# Binding a charged helical face of a HigA2-like protein

How does an antibody grip a surface whose side chains are comfortable in water? The target, a HigA2-like helix-turn-helix domain-containing protein from an unclassified Mesorhizobium, presents charged and polar groups mixed with small nonpolar patches. Covering them means making up for the water they lose.

Target sequence: MAATHPRRMNREGNSDTINLRSSSKAARDELRSALTATVARRELSQTDAAKLCRTDQPTMSKVMAGRVDSISIDQLARWLTALGCTVEIHLYGPVVDQDGALRVVIHE

Starting antibody Fv: VH: EVQLVQSGAEVKKPGESLKISCKGSGYNFTTHIVGWVRQMPGKGLEWMGDIYALFDSATYSEKFKVQVTISADKSISTAYLQWSSLKASDTAMYYCARLEIGRSPSGGPYLDYWGQGTLVTVSS VL: DIVMTQTPLSLSVTPGQPASISCRSSQSLLDYDGNTLLHWYLQKPGQSPQLLIYKVSNRASGVPDRFSGSGSGTDFTLKISRVEAEDVGVYYCSQDMSIHPTFGQGTKVEIK

Backbone model:
Amino acid sequence: MAATHPRRMNREGNSDTINLRSSSKAARDELRSALTATVARRELSQTDAAKLCRTDQPTMSKVMAGRVDSISIDQLARWLTALGCTVEIHLYGPVVDQDGALRVVIHE
Amino acid sequence: EVQLVQSGAEVKKPGESLKISCKGSGYNFTTHIVGWVRQMPGKGLEWMGDIYALFDSATYSEKFKVQVTISADKSISTAYLQWSSLKASDTAMYYCARLEIGRSPSGGPYLDYWGQGTLVTVSS
Amino acid sequence: DIVMTQTPLSLSVTPGQPASISCRSSQSLLDYDGNTLLHWYLQKPGQSPQLLIYKVSNRASGVPDRFSGSGSGTDFTLKISRVEAEDVGVYYCSQDMSIHPTFGQGTKVEIK
């Protein structure tokens, strides 16, 4: 039998680039940056985006500016999908003697 | 062409349940929000709530939050407004309307297309 | 909720004369992107409401240029330069600034 574990990748690549941030905050910051980019790419006002995300503009503005540190990965993922993004979660099995990691990979 | 077509008029008794519909066509139903607006006889417009069909995500005015359920079936591009137990005070015209969300600067949000209305009469 | 207050609630106009309807919101309708989210709808007798003007001053498709909107912040005005018989109905202002849109009470316009 073969144990298969996805290789961790340096962040200098293309679509295979992995951000080596291992904290929930780092992952949330990546998703927050993707949120801002998505709103801009779709040419939405913050009020349009807030309507789609089922929230209000003051809340949307605070999250996009990084002023809400407690927002969950779940909430950010829900907002990104409400704006038309596909969010996939890939789980790689454990590797002996390696720390677990939480990473966000953006394909743009 | 964008159209919102509502189910026909209803005559009901207090305590009965009711589910009325609003079918959207001529646009991508799942990426838009559809709202429900009540107009009591001789009165103005009241926003009741709306739904984003893609996520089955409804919001409600506080006044209507416990009185109705808003839902959607995206496979047939249809939004619903539902009562579990009607009251005589629910007698009204009910409209659905589409919230325009679009590219700036012409984008929304505003209600750009309205259904024809569904008259609900609740009487003993 | 943002309260929308219309004045007058009823307006009787001689054909060909101007009409003016005021709408005041309980708070600013200016969003962070510089849009002012104040809209006007017309409900003609026996009909559904229809969009008349969006974002203060933009006429919806097919709306004649005798209709104009103006205002900023919390004070807004709809004007009809020369009222025609087909303009009879109830005019509503609304806001989409908050997650819960709200409407004014309506202004009934009649021909005398």

Every structure and outcome here comes from a prediction model, and nothing was measured. Binder residues are marked HC (heavy chain) or LC (light chain), and unmarked residues belong to the target. Numbering runs sequentially along each chain.

At the start, target K51 forms a salt bridge with LC D96, and R54 forms one with HC D50. CDR-H2 also covers T81 and A82, while CDR-L1 meets S45, Q46, T47 and Q57. Each trial modifies the current lead, the best design so far.

## The loops around target E43, T47 and P58

Problem 1. Would HC A58I + LC D31K bind the target any differently from the starting design?

Solution. Yes, far more weakly, by prediction. LC D31 hydrogen-bonds to T47 in the lead, while HC A58 only grazes R54. The variant cannot be placed reliably. Lysine may be a poor replacement for aspartate beside the T47 hydroxyl, but either substitution could be responsible.

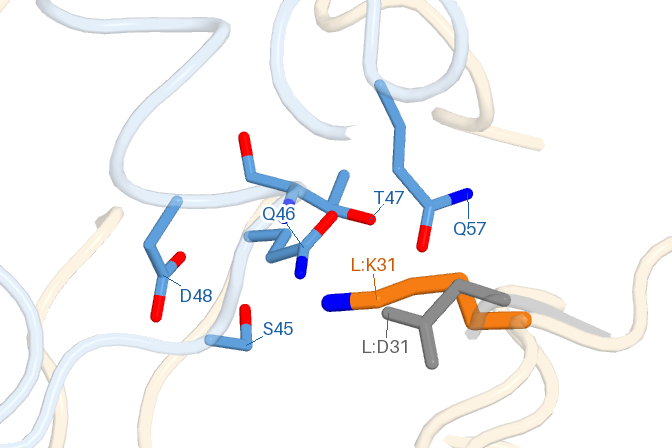
LC D31K overlaid on the earlier pose near target T47 and Q57, with the old side chain gray, the new one orange and target residues blue. Here and below, any dashes link polar atoms that lie close in one sampled model; only those that persist from model to model count as bonds in the text.

Problem 2. Following HC L99W + HC S104L, how does binding compare with the current lead?

Solution. Predicted binding is comparable, so the lead stays. HC W99 rests against K51 as leucine does. HC L104 packs along E43, L44 and S45 and adds a backbone hydrogen bond with E43, which serine hardly reaches. However, K51 loses its bonds to LC D96 and LC S98, so gains and losses may cancel.

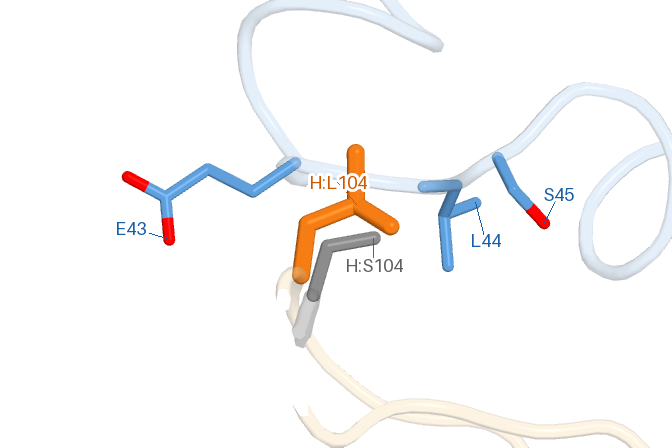
HC S104L beside target E43, L44 and S45.

Problem 3. Should LC M97F + LC P101T be considered a downgrade from the current lead?

Solution. No, it is a predicted upgrade, and both substitutions carry forward. LC M97 only brushes T47 and Q57, whereas phenylalanine packs against P58. LC position 101 stays at the edge of K51. An aromatic face suits proline's nonpolar ring and plausibly helps, though neither substitution is tested alone.

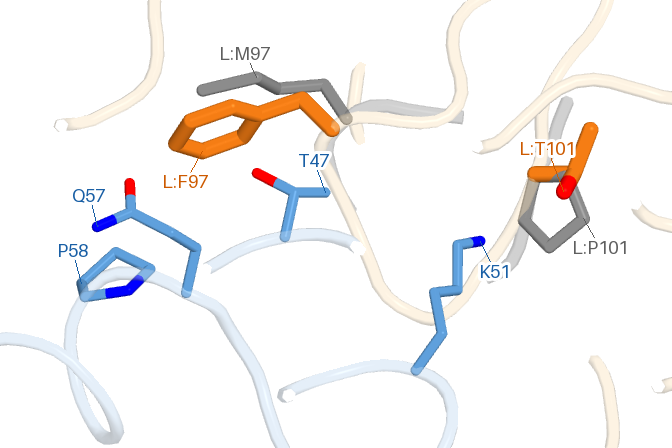
LC M97F + LC P101T with target T47, K51, Q57 and P58.

Problem 4. In terms of binding, is LC D31Y + LC F97S an improvement or a regression?

Solution. A large predicted regression. In the lead, LC D31 hydrogen-bonds to T47 and LC F97 covers P58. No dependable pose emerges for the variant, but tyrosine may crowd the first contact while serine is probably too small for the second.

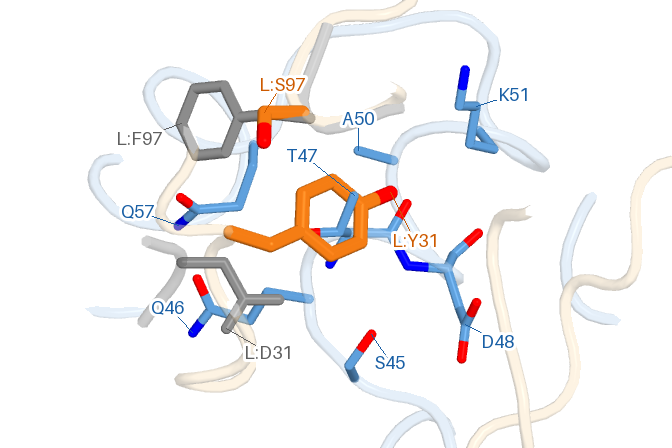
LC D31Y + LC F97S overlaid on the earlier pose near target T47, K51 and Q57.

## Target K51, R54 and their surroundings

Problem 5. Suppose you are deciding whether to order HC P109N + LC I99Q. Does it bind better or worse than the current lead?

Solution. Worse; modelled binding drops sharply. HC P109 lies against T47, D48 and K51, and LC I99 against R54 and T55. Asparagine now hydrogen-bonds to D48, and glutamine to R54 and the backbone of A50 and T55, but both pack less. The new bonds may not repay the cost of stripping water from two amides.

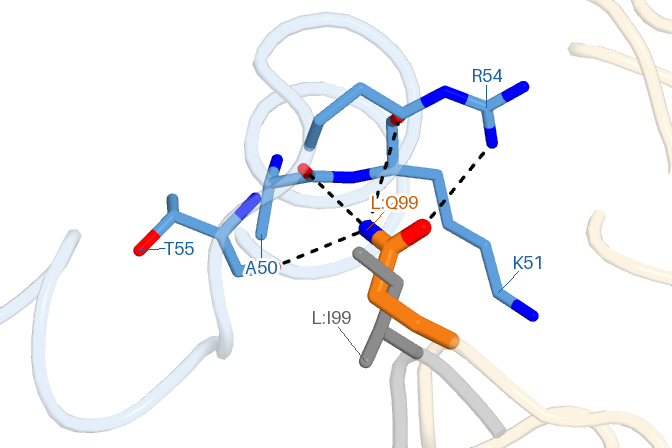
LC I99Q with target A50, K51, R54 and T55.

Problem 6. Would HC S57G leave the antibody binding any differently from the current lead?

Solution. No, essentially no differently in the model, and serine stays. Glycine gives up packing against R54 but keeps the hydrogen bond to it, which comes from the binder's backbone. The serine side chain therefore seems to add little.

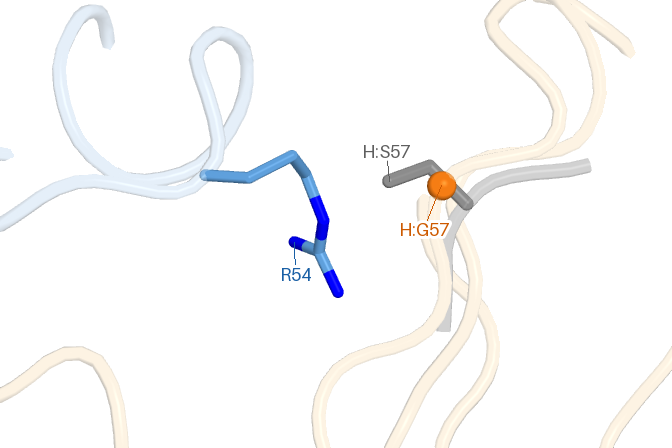
HC S57G beside target R54.

Problem 7. After HC L99G + LC I99K, how does the binder compare with the current lead?

Solution. It is predicted to bind far worse. Glycine removes a side chain that rests on K51, and lysine puts a positive charge where isoleucine meets R54 and T55. Lost packing and charge repulsion are reasonable guesses, with no reliable structure to check them against.

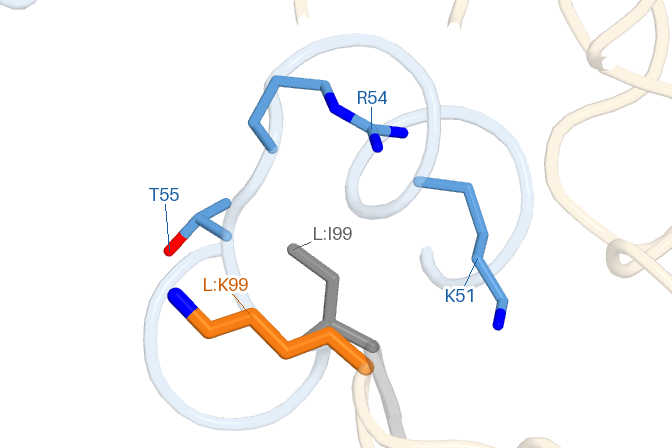
LC I99K overlaid on the earlier pose near target K51, R54 and T55.

Problem 8. Does HC D56S count as a downgrade from the current lead?

Solution. No, it is computed to be a lateral move and is not kept. Neither aspartate nor serine makes lasting contact with the target from this CDR-H2 position, which probably explains why removing the charge matters so little.

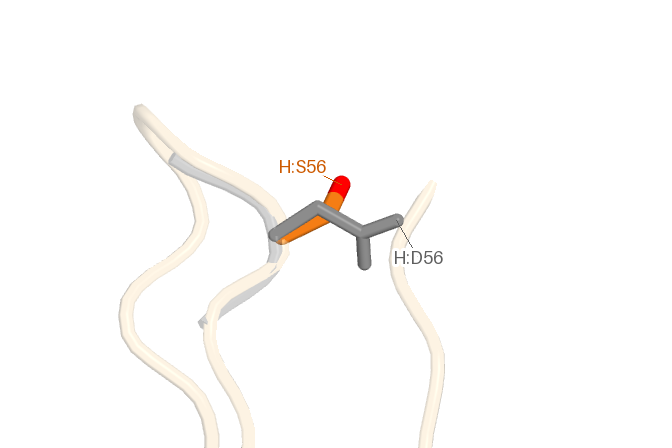
HC D56S, with no target residue close enough to draw.

Problem 9. For binding, is HC R103L + LC L37D an improvement or a regression?

Solution. The model predicts a severe regression. HC R103 holds E43 through a salt bridge and a backbone hydrogen bond, and leucine loses both. LC D37 hydrogen-bonds to and packs against T47, which LC L37 only skims. Losing the E43 bonds may hurt, as may partly burying a new carboxylate.

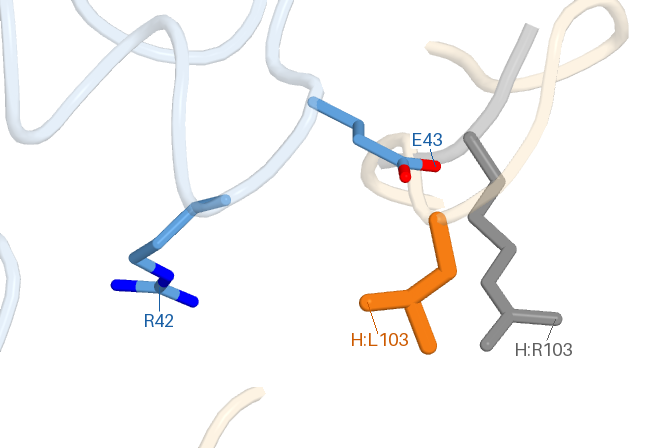
HC R103L near target R42 and E43.

## Across the face, from target T47 to T81 and A82

Problem 10. Before ordering HC F55N + LC I99E, would you expect better or worse binding than the current lead?

Solution. Far worse, according to the prediction. The lead sets HC F55 against T81 and A82, and LC I99 against R54 and T55. The variant has no trustworthy pose. Glutamate might look like a partner for R54, but nonpolar packing may matter more at that spot, and asparagine may also cost contact.

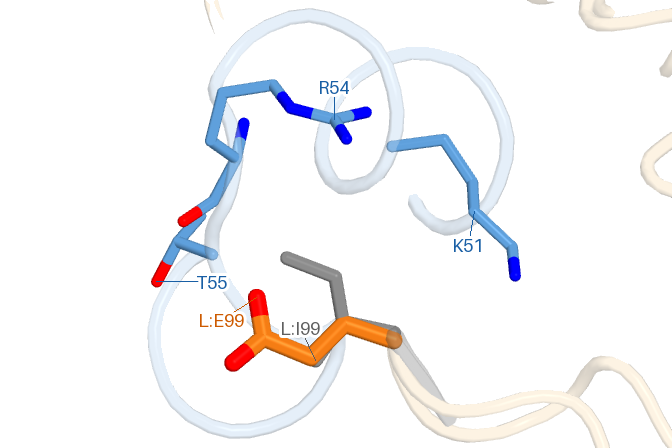
LC I99E overlaid on the earlier pose near target K51, R54 and T55.

Problem 11. Would HC I51V + HC T59V + LC D31T + LC D96E change binding relative to the current lead?

Solution. Yes, predicted binding is much weaker. HC V59 touches R54 but lacks threonine's hydrogen bond, and LC T31 keeps contact with Q57 while losing the bond to T47. LC E96 preserves the K51 salt bridge, and HC position 51 remains marginal to R54. The lost hydrogen bonds are plausible causes, though the four effects cannot be separated.

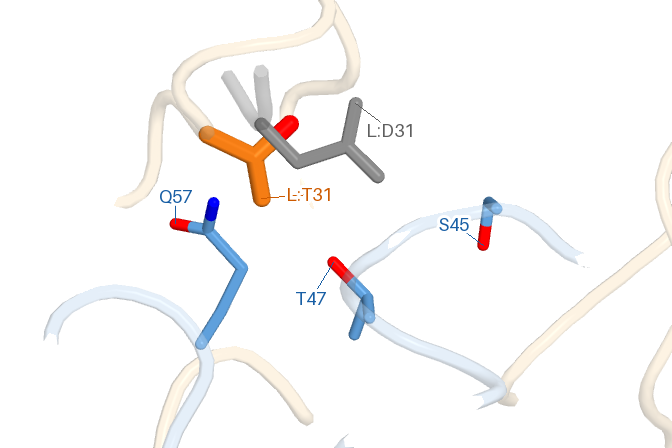
LC D31T with target S45, T47 and Q57.

Problem 12. Following HC F55T + HC I101Y + LC Y32L + LC D33Q, how does binding compare with the current lead?

Solution. It is expected to be far worse. In the lead, HC F55 covers T81 and A82, HC I101 meets D48 and L52, LC Y32 touches Q46, and LC D33 engages S45 and the Q46 backbone. The variant's placement is too uncertain for contacts to explain the drop.

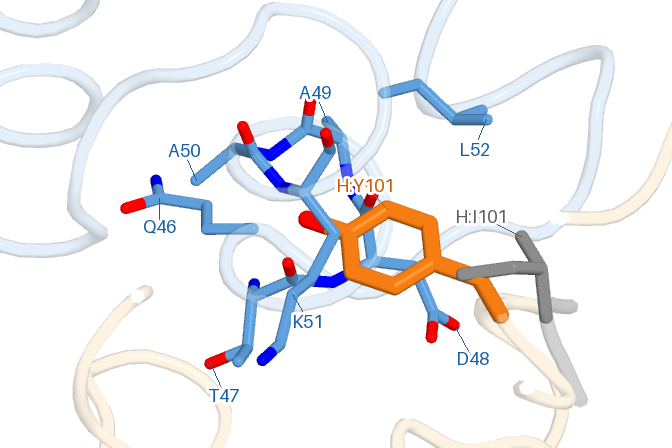
HC I101Y overlaid on the earlier pose near target D48, K51 and L52.

Problem 13. Should we regard HC F55Q + HC E100R + HC R103F + LC I99L as a downgrade from the current lead?

Solution. No, it is a predicted upgrade and becomes the lead. HC Q55 keeps contact with A82 and hydrogen-bonds to the T81 backbone. LC L99 still covers R54 and T55, adding packing and a backbone hydrogen bond to K51. HC position 100 hardly reaches D48 either way, while HC F103 exchanges arginine's bonds to E43 for packing. The gain belongs to the set and does not show that each member helps.

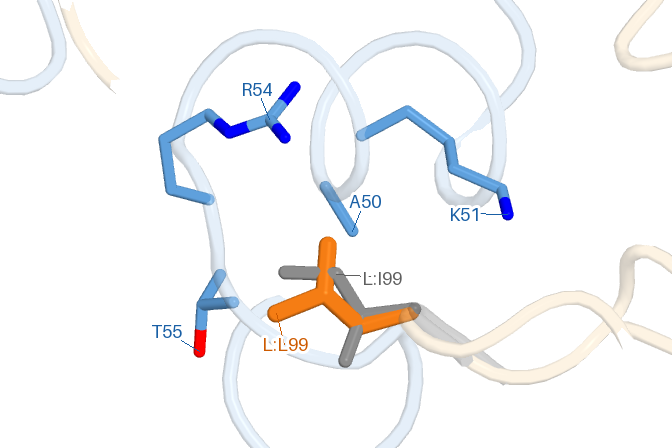
LC I99L with target A50, K51, R54 and T55.

## CDR-H3 along target E43 to K51

Problem 14. Is HC P109Q an improvement or a regression in binding over the current lead?

Solution. A large regression in the model. Proline sits against T47, D48 and K51. Glutamine adds hydrogen bonds to T47 and D48, but packing on D48 and the salt bridge from LC D96 to K51 disappear. Trial 2 tolerates losing that bridge, so proline's compact, rigid ring may be what matters, a reading that also fits trial 5.

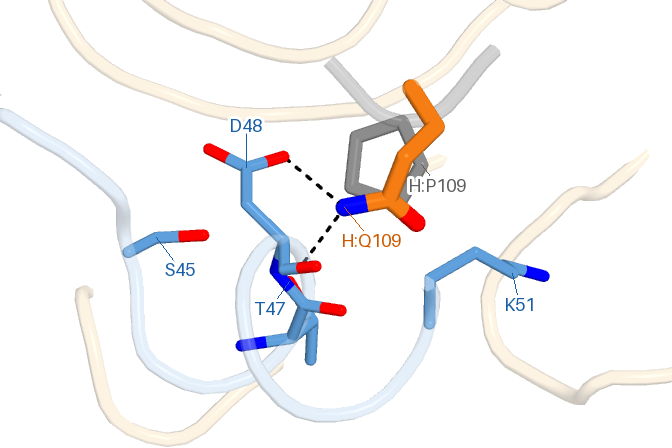
HC P109Q with target S45, T47, D48 and K51.

Problem 15. You are considering an order for HC F103R. Does it bind better or worse than the current lead?

Solution. Better; predicted binding improves, and the restored arginine carries forward. Like phenylalanine, it packs against E43, with no salt bridge this time. Nearby, HC S104 gains hydrogen bonds to the E43 backbone and HC G108 gains one to D48. A positive side chain probably suits this acidic neighbourhood and may help the loop settle.

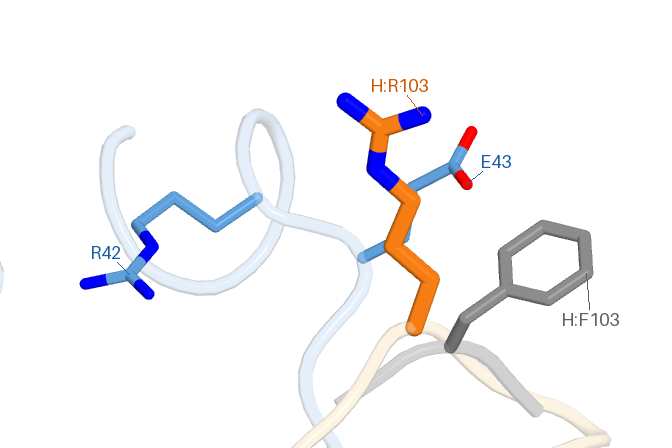
HC F103R near target R42 and E43.

## CDR-H2 and CDR-L1

Problem 16. Would HC D50Y + LC Y32R bind any differently from the current lead?

Solution. Yes, it is computed to bind far more weakly. In the lead, HC D50 pairs with R54, while LC Y32 touches Q46 and bonds to Q57 through its backbone. The variant finds no convincing pose. Tyrosine cannot replace the salt bridge, although the new arginine could contribute to the drop too.

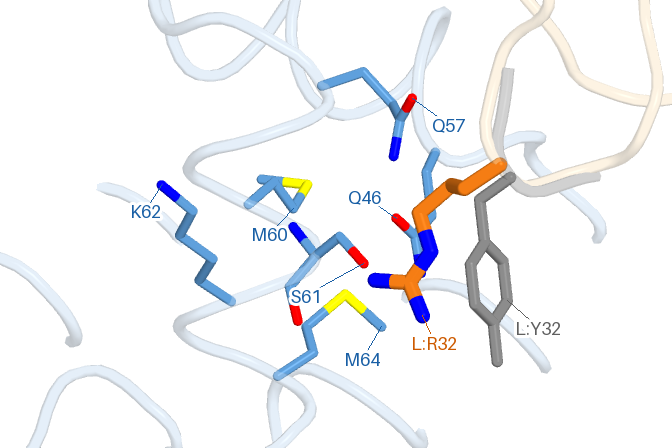
LC Y32R overlaid on the earlier pose near target Q46, Q57 and S61.

Problem 17. With HC D50Q + HC Q55M, how does the binder compare with the current lead?

Solution. It is predicted to bind worse. HC Q50 loses aspartate's salt bridge to R54 and holds no stable target contact. HC M55 lies against T81 and A82 without glutamine's hydrogen bond. Either loss could matter, and the first agrees with trial 16 in suggesting that R54 favors an acidic partner here.

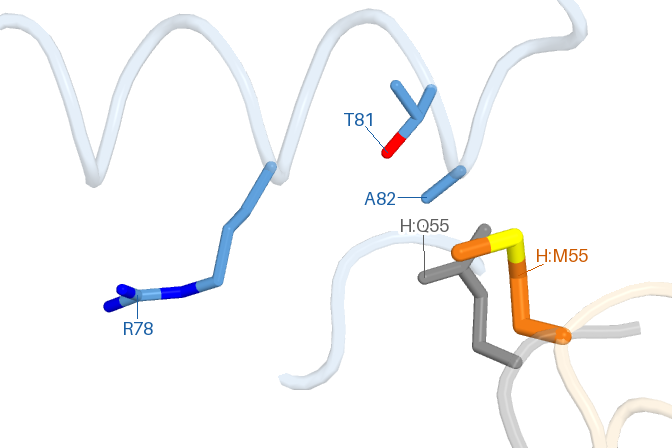
HC Q55M with target R78, T81 and A82.

## The whole interface

The best design comes from trial 15 and is predicted to bind far better than the start. It carries HC F55Q + HC E100R + LC M97F + LC I99L + LC P101T.

Final sequence: VH: EVQLVQSGAEVKKPGESLKISCKGSGYNFTTHIVGWVRQMPGKGLEWMGDIYALQDSATYSEKFKVQVTISADKSISTAYLQWSSLKASDTAMYYCARLRIGRSPSGGPYLDYWGQGTLVTVSS VL: DIVMTQTPLSLSVTPGQPASISCRSSQSLLDYDGNTLLHWYLQKPGQSPQLLIYKVSNRASGVPDRFSGSGSGTDFTLKISRVEAEDVGVYYCSQDFSLHTTFGQGTKVEIK

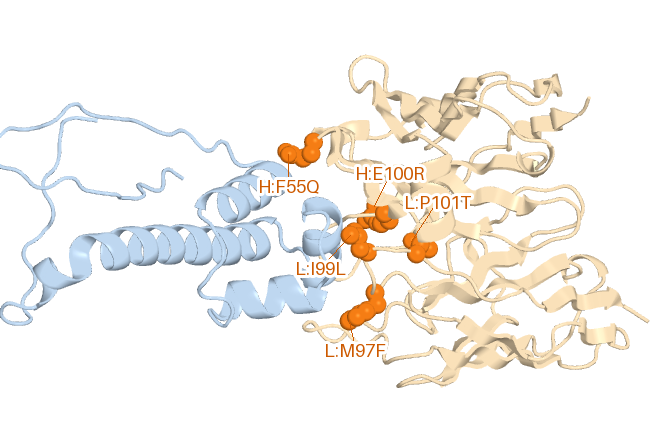
The final complex, with the target pale blue, the binder pale orange and side chains that differ from the start as orange spheres.

The predictions favor surrounding target K51 and R54 with both packing and well-placed acids. K51 lies among HC I33, HC L99, HC I101 and HC P109 and pairs with LC D96. R54 pairs with HC D50, hydrogen-bonds to HC T59, and rests against HC Y52 and LC L99.

Single substitutions give the firmest guidance: proline over glutamine at HC 109, arginine over phenylalanine at HC 103, and room for smaller side chains at HC 56 and HC 57. Combined substitutions more tentatively favor aspartate at HC 50 and LC 31, an aromatic ring at LC 97 against P58, a branched nonpolar side chain at LC 99, and glutamine at HC 55 for the T81 backbone.

The predictions argue against polar or charged side chains at LC 99, amides at HC 109, and giving up the polar partners of R54 and T47. On this surface, extra hydrogen bonds appear to be a poor trade when they cost close packing.